# Reading an antibody interface with a phage head-tail connector protein

A helical leucine, its oily side chain resting against the antibody's heavy chain, marks this site on a phage head-tail connector protein from Lactobacillaceae. The binder is an antibody Fv, made of heavy and light variable domains.

Target sequence: MDELFPAVKTALRLTVPDDDLDNEINDLIQAARMDLHVVGLVSADFSTENAALIKQAIILYTKGNWGYDNPDAPRFLATYEDLKVSLALHSLYDPAGMHNEI

Starting binder: VH: QVQLVQSGAEVKKPGSSVKVSCKASGGTFSNYSYHWVRQAPGQGLEWMGIIAGNDAFTYYNQRFKGRVTITADESTSTAYMELSSLRSEDTAVYYCARQAQRGKYGGAFDVWGQGTLVTVSS VL: DIVMTQTPLSLSVTPGQPASISCRSSQSAEFYGLPTSLHWYLQKPGQSPQLLIYEASNRFSGVPDRFSGSGSGTDFTLKISRVEAEDVGVYYCMQGGYKTITFGQGTKLEIK

Predicted starting complex, target first:
Amino acid sequence: MDELFPAVKTALRLTVPDDDLDNEINDLIQAARMDLHVVGLVSADFSTENAALIKQAIILYTKGNWGYDNPDAPRFLATYEDLKVSLALHSLYDPAGMHNEI
Amino acid sequence: QVQLVQSGAEVKKPGSSVKVSCKASGGTFSNYSYHWVRQAPGQGLEWMGIIAGNDAFTYYNQRFKGRVTITADESTSTAYMELSSLRSEDTAVYYCARQAQRGKYGGAFDVWGQGTLVTVSS
Amino acid sequence: DIVMTQTPLSLSVTPGQPASISCRSSQSAEFYGLPTSLHWYLQKPGQSPQLLIYEASNRFSGVPDRFSGSGSGTDFTLKISRVEAEDVGVYYCMQGGYKTITFGQGTKLEIK
């Protein structure tokens, strides 16, 4: 399970132990990480410890894709996209510098 | 001694397009992001959009409603801004500016081109 | 979009006197806990803009210490302790917050 799995499960307010649902949550976390990596905001081996805004982005992505018929899903996904753009404009997450580390 | 050197002034008719170039020297082009900012005569600065020099990210001010296209050519260290469907209100000096390196100066624009005057006359 | 409002829009100052320029944003410049993305630029007559202050309060390389910036949240101030002839031009604040980059309208500084 991803390091964020307990936090994301809590954010979804899920209390039922279920291996299939837990795997779905973890798969969504991995999908969010890939989406952030592809657009240049994070490295491939990125850790979310002390990266609260990236953690929040992953939570928004997961909430927006959880439960398919969720009436709040469009709002979560729009907020996720807005956060990605705002991060990309910020110096700490500037995609131009992503792969320039020694 | 990083410089951004822009293409020369242009006179255009309404309805046409303009493409302004911005050549960076004295640095690694792919390590920086580049912005386009315009200034109408006697007016303030208006942000148009950004491109990462490694082409990983491009984003436009929604105000231009798909009229602006920003591109980059790493092999020539040149960024381009194309504005289509020109109107008289697009008469302005167009600047390119380099965003400071990732994690430095809060992402402020530390180097600016000399500006390119585009005049749109009927 | 975030609107940046500068006051005053024009300022006429006797050499050696202080000047103060206010910049107010319609929303906080401290978006989602990111460091402040509020910067100040000076455009001298006939020139491109140049960076003066980054992240609200830090002077850029080569900027005289008579320039200082302060503020947080929605309210920011640029101060010049003793205005000199070379300080004439238009001062702009800029924020790189939510989804866009926005400049203030500019404050024209002139010498009396």
């Amino acid at each position: 399970m991803d390091e964020l799995f307990p936090a994301v499960k809590t954010a979804l307010r899920l209390t039922v132990p279920d291996d299939d649902l837990d795997n779905e949550i973890n798969d969504l976390i991995q999908a969010a990480r890939m989406d952030l990596h592809v657009v240049g905001l994070v490295s491939a081996d990125f850790s979310t410890e002390n990266a609260a805004l990236i953690k929040q982005a992953i939570i928004l992505y997961t909430k927006g894709n959880w439960g398919y018929d969720n009436p709040d899903a469009p709002r979560f996904l729009a907020t996720y996209e807005d956060l990605k753009v705002s991060l990309a404009l910020h110096s700490l997450y500037d995609p131009a510098g992503m792969h320039n580390e020694i | 001694q990083v410089q951004l050197v822009q293409s020369g002034a242009e006179v255009k008719k309404p309805g046409s397009s303009v493409k302004v170039s911005c050549k960076a020297s004295g640095g690694t082009f792919s390590n920086y992001s580049y912005h386009w900012v315009r200034q109408a005569p006697g007016q303030g600065l208006e942000w148009m959009g950004i491109i990462a020099g490694n082409d990983a990210f491009t984003y436009y001010n929604q105000r231009f409603k798909g009229r602006v296209t920003i591109t980059a050519d790493e092999s020539t260290s040149t960024a381009y801004m194309e504005l289509s469907s020109l109107r008289s209100e697009d008469t302005a000096v167009y600047y390119c500016a380099r965003q400071a390196q990732r994690g430095k100066y809060g992402g402020a624009f530390d180097v600016w081109g000399q500006g390119t005057l585009v005049t749109v006359s009927s | 979009d975030i609107v940046m409002t500068q006051t005053p829009l024009s300022l006429s100052v006797t050499p050696g006197q202080p000047a103060s320029i206010s910049c107010r944003s319609s929303q906080s410049a401290e978006f989602y806990g990111l460091p402040t993305s509020l910067h100040w630029y000076l455009q001298k007559p006939g020139q491109s803009p140049q960076l003066l202050i980054y992240e609200a309060s830090n002077r850029f390389s080569g900027v005289p210490d008579r320039f200082s910036g302060s503020g947080s949240g929605t309210d920011f101030t640029l101060k010049i302790s003793r205005v000199e002839a070379e300080d004439v031009g238009v001062y702009y604040c800029m924020q790189g917050g939510y989804k866009t980059i926005t400049f203030g309208q500019g404050t024209k500084l002139e010498i009396k």

Every structure and outcome here is computed, and none has been confirmed by experiment. Binder residues carry H: or L: for the heavy or light chain, target residues carry no prefix, and numbering runs sequentially along each chain.

At the start, H:Trp47 and H:Ile50 lie against that leucine, Leu89. H:Ser33 and H:Gln99 hydrogen-bond to Asp94, and L:Lys99 forms a salt bridge with Asp82. Each variant is built on and compared with the baseline, the best design so far.

## H:K104H

Q: Is the H:K104H variant predicted to bind less well than the baseline?

A: No, about as well. In CDR-H3, H:Lys104 only grazes Ser91, and histidine finds no lasting partner. Heavy-chain contacts with Asp94, Pro95 and Ala96 drop away at no evident cost. The baseline stays.

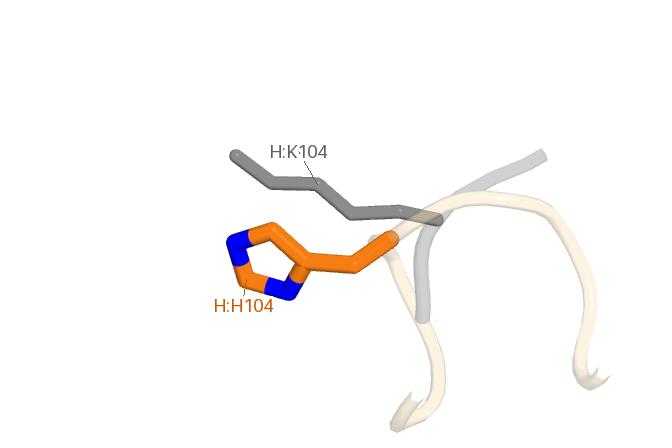
H:K104H, with no target residue near enough to draw; close-ups show old side chains in gray, new ones in orange and target residues in blue. Only one of the repeated predictions is pictured each time, with dashes for its possible hydrogen bonds; some don't hold up in repeat predictions, and the text doesn't count them.

## L:Y98R

Q: Does L:Y98R leave predicted binding unchanged?

A: Yes, essentially. L:Tyr98 in CDR-L3 rests against Asp82, whereas arginine merely brushes Ser86. Despite its positive charge, it forms no salt bridge with the aspartate. Tyrosine remains.

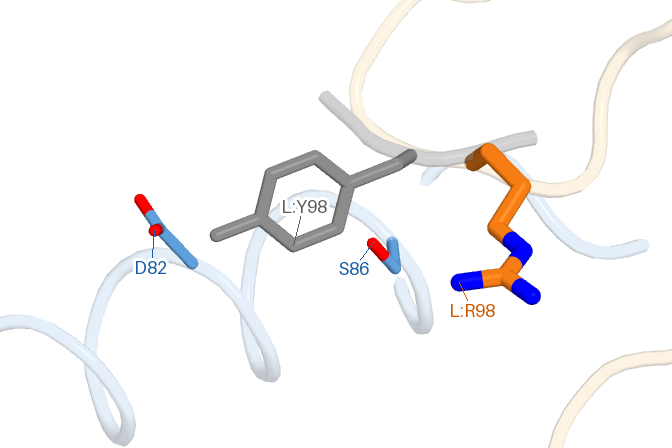
L:Y98R beside Asp82 and Ser86.

## H:N31L, H:G103T and H:G106E

Q: Does the variant with H:N31L, H:G103T and H:G106E hold the target more tightly?

A: Seemingly not; its predicted grip stays similar. H:Leu31 loses asparagine's hydrogen bond to Asn100, while H:Thr103 bonds to Asn100 in place of glycine's backbone link with Ser91. H:Glu106 hardly reaches His90. The shifted pose appears to trade contacts evenly, and none of these substitutions is kept.

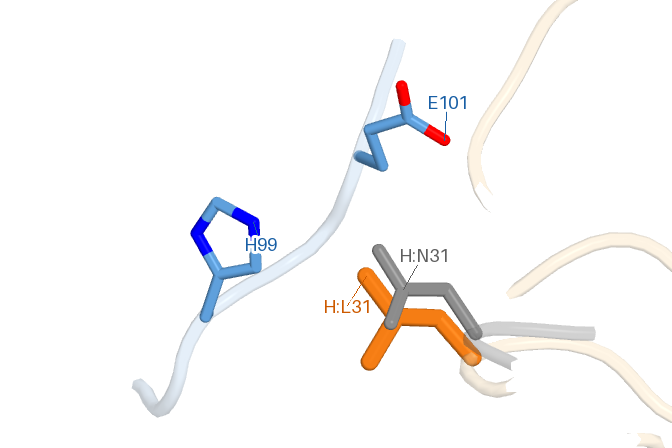
H:N31L near His99 and Glu101, with the old binder overlaid on the new pose.

## H:F57L

Q: In deciding which designs to keep, should we expect H:F57L to bind worse than the baseline?

A: No, the prediction is about the same. The H:Phe57 ring in CDR-H2 covers Ala88 and Pro95, while leucine settles against Val39. One hydrophobic contact plausibly replaces another, and phenylalanine stays.

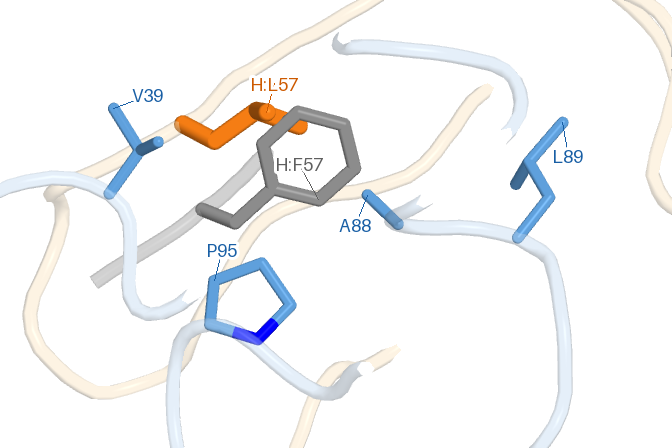
H:F57L among Val39, Ala88, Leu89 and Pro95.

## H:N31L

Q: Does H:N31L alone undermine what the baseline already does well?

A: No, it keeps pace in the prediction. This CDR-H1 leucine cannot supply the side-chain hydrogen bond to Asn100 and only skims Met98 through Glu101. That bond seems dispensable, and the baseline stands.

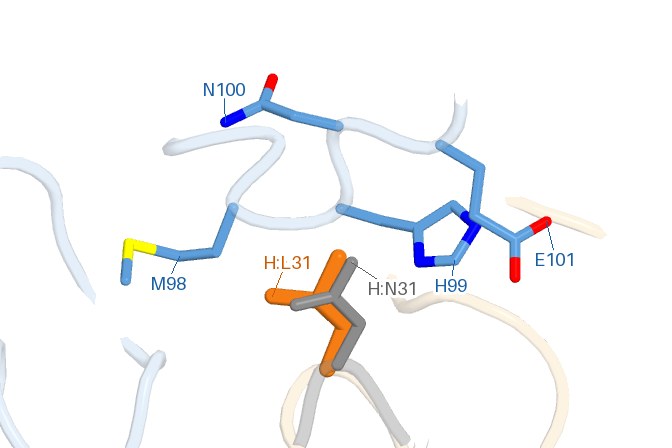
H:N31L beside Met98, His99, Asn100 and Glu101, with the old binder overlaid on the new pose.

## H:N54G

Q: Would H:N54G make a stronger or a weaker candidate?

A: Neither; its computed binding seems equivalent. Removing this CDR-H2 side chain removes a hydrogen bond to the Pro95 backbone. The pose shifts, and new heavy-chain contacts with Val38, Val39 and Leu41 may compensate. Asparagine is retained.

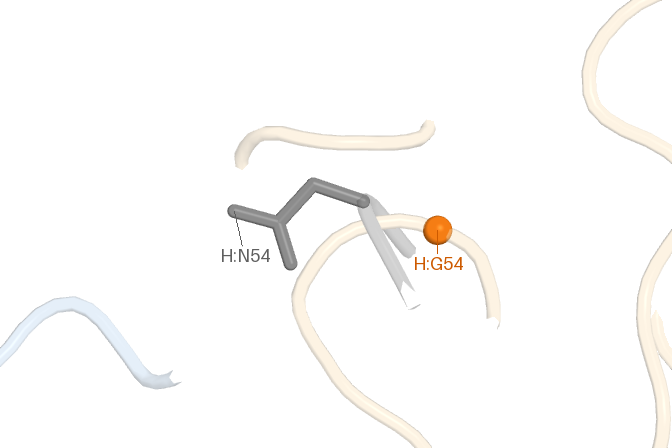
H:N54G, with the old binder overlaid on the new pose and no target residue near enough to draw.

## L:L34S

Q: Is the L:L34S variant expected to bind less well than the baseline?

A: No, about as well. L:Leu34 in CDR-L1 nestles against Leu53, His90 and Tyr93. The smaller serine keeps only Tyr93 but adds a hydrogen bond to it as the pose moves, perhaps offsetting the lost packing. The substitution is set aside.

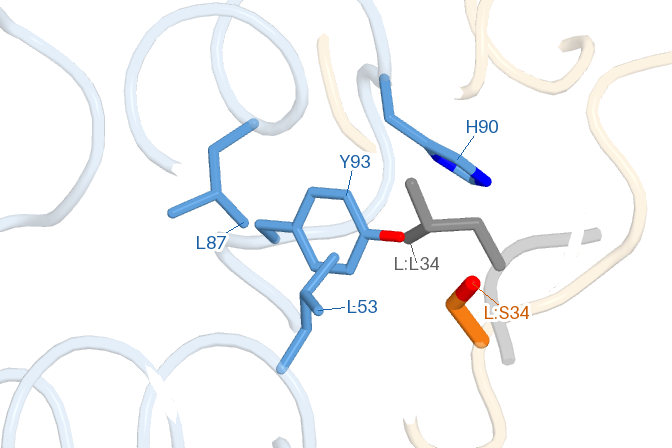
L:L34S with Leu53, Leu87, His90 and Tyr93.

## H:R102E, L:F31L and L:G96I

Q: Do H:R102E, L:F31L and L:G96I together leave binding unchanged?

A: No, predicted binding rises greatly, and this variant becomes the baseline. In CDR-L3, where glycine has no stable contact, L:Ile96 fits against Leu89 and His90, and its backbone hydrogen-bonds to His90.

The pose also shifts. H:Glu102 exchanges arginine's contacts with Leu92, Tyr93, Asp94 and Met98 for a backbone bond with Ser91 and contact with Pro95. L:Leu31 loses phenylalanine's contact with Ser86. The added hydrophobic cover over Leu89 is an appealing explanation, but the substitutions arrive together and none can claim the gain alone.

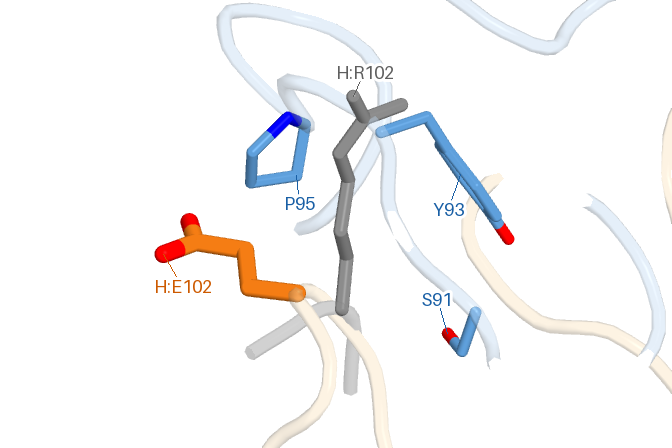
H:R102E near Ser91, Tyr93 and Pro95, with the old binder overlaid on the new pose.

## H:F57Y, H:G103T and L:I96Y

Q: Does the variant with H:F57Y, H:G103T and L:I96Y hold on more tightly?

A: Seemingly not; its predicted grip loosens sharply. In the baseline, H:Phe57 meets Val85 and Ala88, H:Gly103 bonds to Ser91, and L:Ile96 meets Leu89 and His90. Each substitution adds bulk, so crowding is possible, but the variant has no reliable pose from which to read a cause. It is discarded.

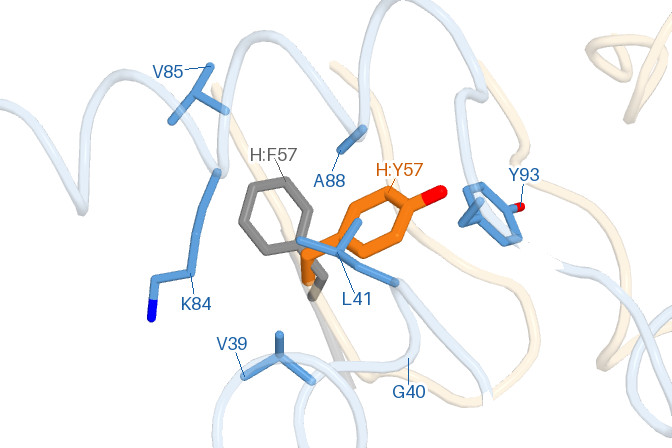
H:F57Y near Val39, Val85 and Ala88, with the variant overlaid on the earlier design's pose.

## H:S33D, H:G103D and L:I96F

Q: As we choose what to keep, should the variant with H:S33D, H:G103D and L:I96F bind worse than the baseline?

A: Yes, it is predicted to be far worse and is dropped. H:Asp33 loses serine's hydrogen bond to Tyr93, and H:Asp103 loses the backbone link to Ser91. L:Phe96 still touches Leu89 and His90 but lacks the backbone bond to His90. Unpartnered charges and a bulky ring could each contribute.

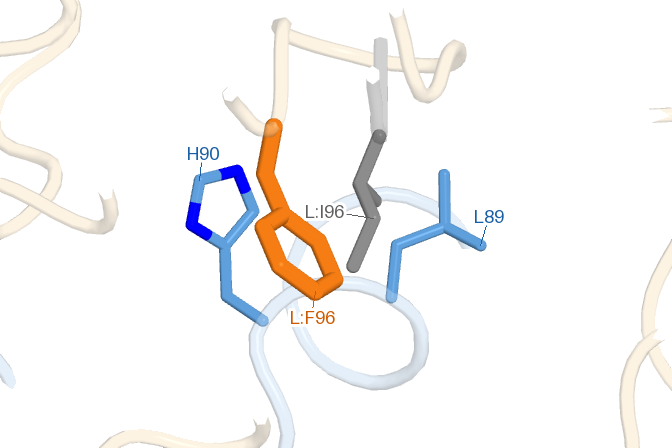
L:I96F beside Leu89 and His90.

## H:Q99L

Q: Does H:Q99L undermine the baseline's hold on the target?

A: No, modelled binding keeps pace. H:Gln99 in CDR-H3 bonds to the Leu89 backbone and leans on Ser91, whereas leucine just grazes Ser91. An added bond from the H:Gly103 backbone to Ser91 may cushion the loss. Glutamine stays.

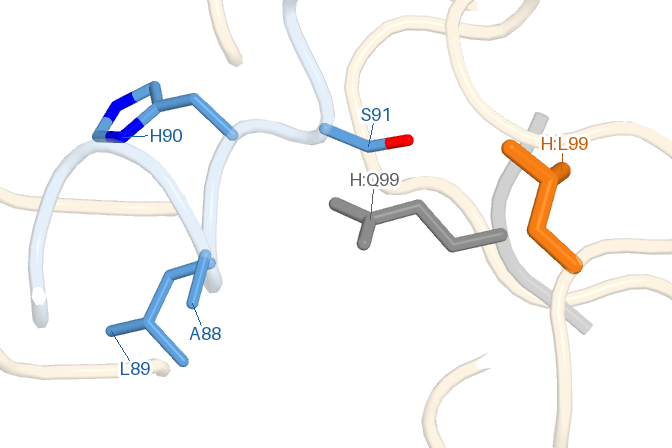
H:Q99L alongside Ala88, Leu89, His90 and Ser91.

## L:I96F

Q: Would L:I96F alone make a stronger or a weaker candidate?

A: Much weaker, the prediction suggests, so isoleucine stays. Phenylalanine still meets Leu89 and His90, but the backbone hydrogen bond to His90 disappears. Both side chains are hydrophobic, so shape probably matters: a broad, flat ring may fit poorly where a compact, branched chain sits well. This could also help explain the earlier combinations with an aromatic residue here.

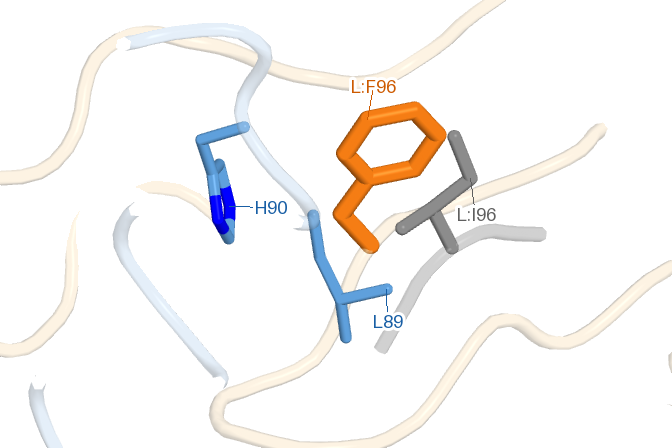
L:I96F against Leu89 and His90.

## L:I101W

Q: Is the L:I101W variant predicted to bind less well than the baseline?

A: Yes, less well, and it is not kept. Tryptophan in CDR-L3 makes fuller contact with Leu89 than isoleucine does. However, L:Ile96 loses its bond to His90, and L:Tyr98 loses its Asp82 contact and its backbone bond to Ser86. The large ring seems to unsettle its own loop.

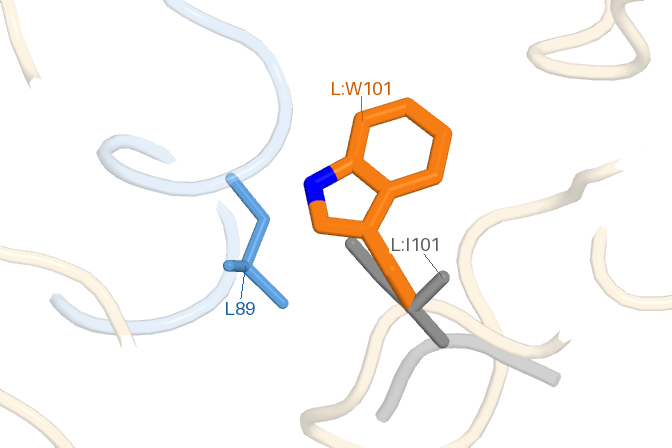
L:I101W next to Leu89.

## L:K99T

Q: Does L:K99T leave computed binding unchanged?

A: Yes, more or less. Threonine preserves this CDR-L3 position's packing against Asp82 and Val85 but cannot form lysine's salt bridge. The charge pair apparently adds little, though lysine remains in the baseline.

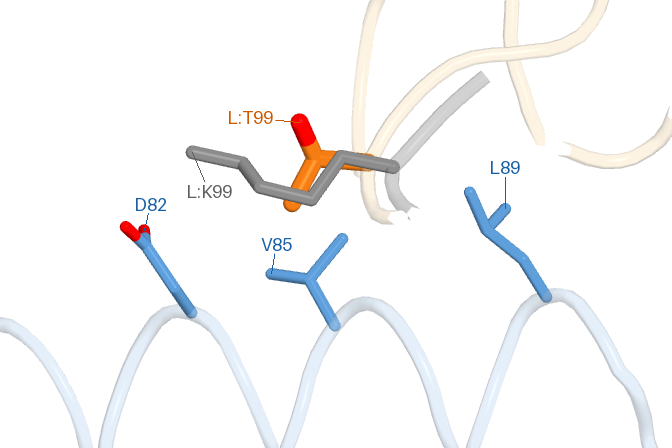
L:K99T with Asp82, Val85 and Leu89.

## H:S33Y

Q: Does the H:S33Y variant hold the target more tightly?

A: Seemingly yes; predicted binding improves, making it the baseline. In CDR-H1, serine bonds to Tyr93, whereas tyrosine reaches the Val39 backbone and lies against Ala88. A ring tipped with a hydroxyl likely suits this mix of nonpolar surface and available backbone. Nearby, H:Asn54 gains a bond to the Val38 backbone, and H:Phe57 meets Val39.

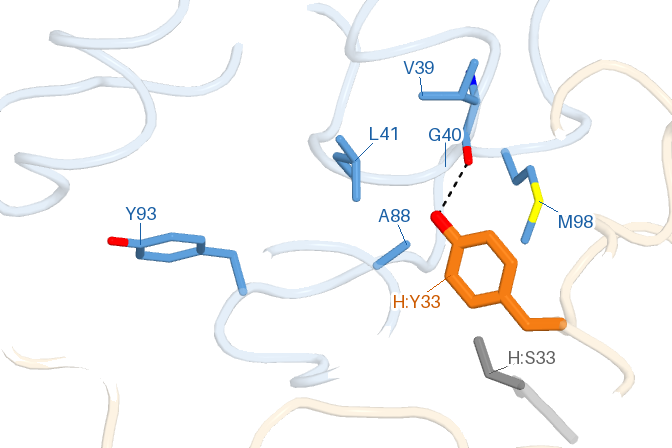
H:S33Y among Val39, Gly40, Leu41, Ala88, Tyr93 and Met98.

## H:E102R

Q: In weighing which design to keep, should we expect H:E102R to bind worse than the baseline?

A: No, it is predicted to bind better and is carried forward. H:Glu102 has no persistent contact in this baseline. Arginine, a long hydrogen-bond donor, reaches the Gly40 backbone and rests on Pro95, while H:Gly103 regains bonding with Ser91.

This restores the starting residue with different partners, suggesting that its value depends on the pose. L:Ile96 loses its bond to His90 here too, so that bond alone is unlikely to explain the L:I96F result.

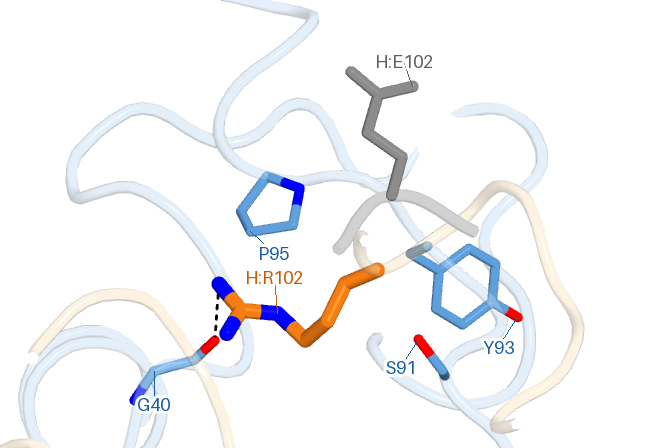
H:E102R with Gly40, Ser91, Tyr93 and Pro95.

## What this target wants

The best design overall carries H:S33Y, L:F31L and L:G96I and is predicted to bind far better than the start, with a confidently modelled interface.

Final binder: VH: QVQLVQSGAEVKKPGSSVKVSCKASGGTFSNYYYHWVRQAPGQGLEWMGIIAGNDAFTYYNQRFKGRVTITADESTSTAYMELSSLRSEDTAVYYCARQAQRGKYGGAFDVWGQGTLVTVSS VL: DIVMTQTPLSLSVTPGQPASISCRSSQSAELYGLPTSLHWYLQKPGQSPQLLIYEASNRFSGVPDRFSGSGSGTDFTLKISRVEAEDVGVYYCMQIGYKTITFGQGTKLEIK

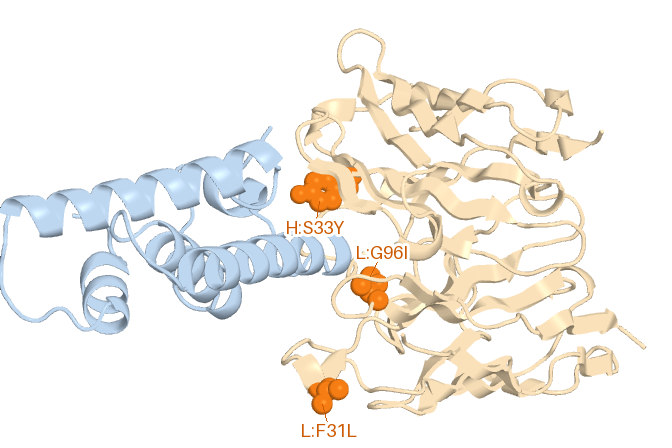
The whole final complex, with the target in pale blue, the binder in pale orange and side chains that differ from the start as orange spheres.

The predictions favor hydrophobic cover over the helix bearing Val85, Ala88, Leu89 and His90. H:Trp47, H:Ile50, H:Phe57 and H:Tyr59 supply it from the heavy chain, joined by compact, branched side chains at L:Ile96 and L:Ile101.

Around that core, they favor long side chains that hydrogen-bond to the target's backbone, H:Tyr33 to Val39 and H:Arg102 to Gly40, with H:Gly103 lying against Ser91. L:Tyr98 and L:Lys99 cover Asp82, although the salt bridge appears optional.

The predictions disfavor aromatic replacements for L:Ile96 and tryptophan in place of L:Ile101. Aspartate at heavy-chain positions 33 and 103 also merits caution, though it appears only alongside L:I96F, which sharply lowers predicted binding by itself.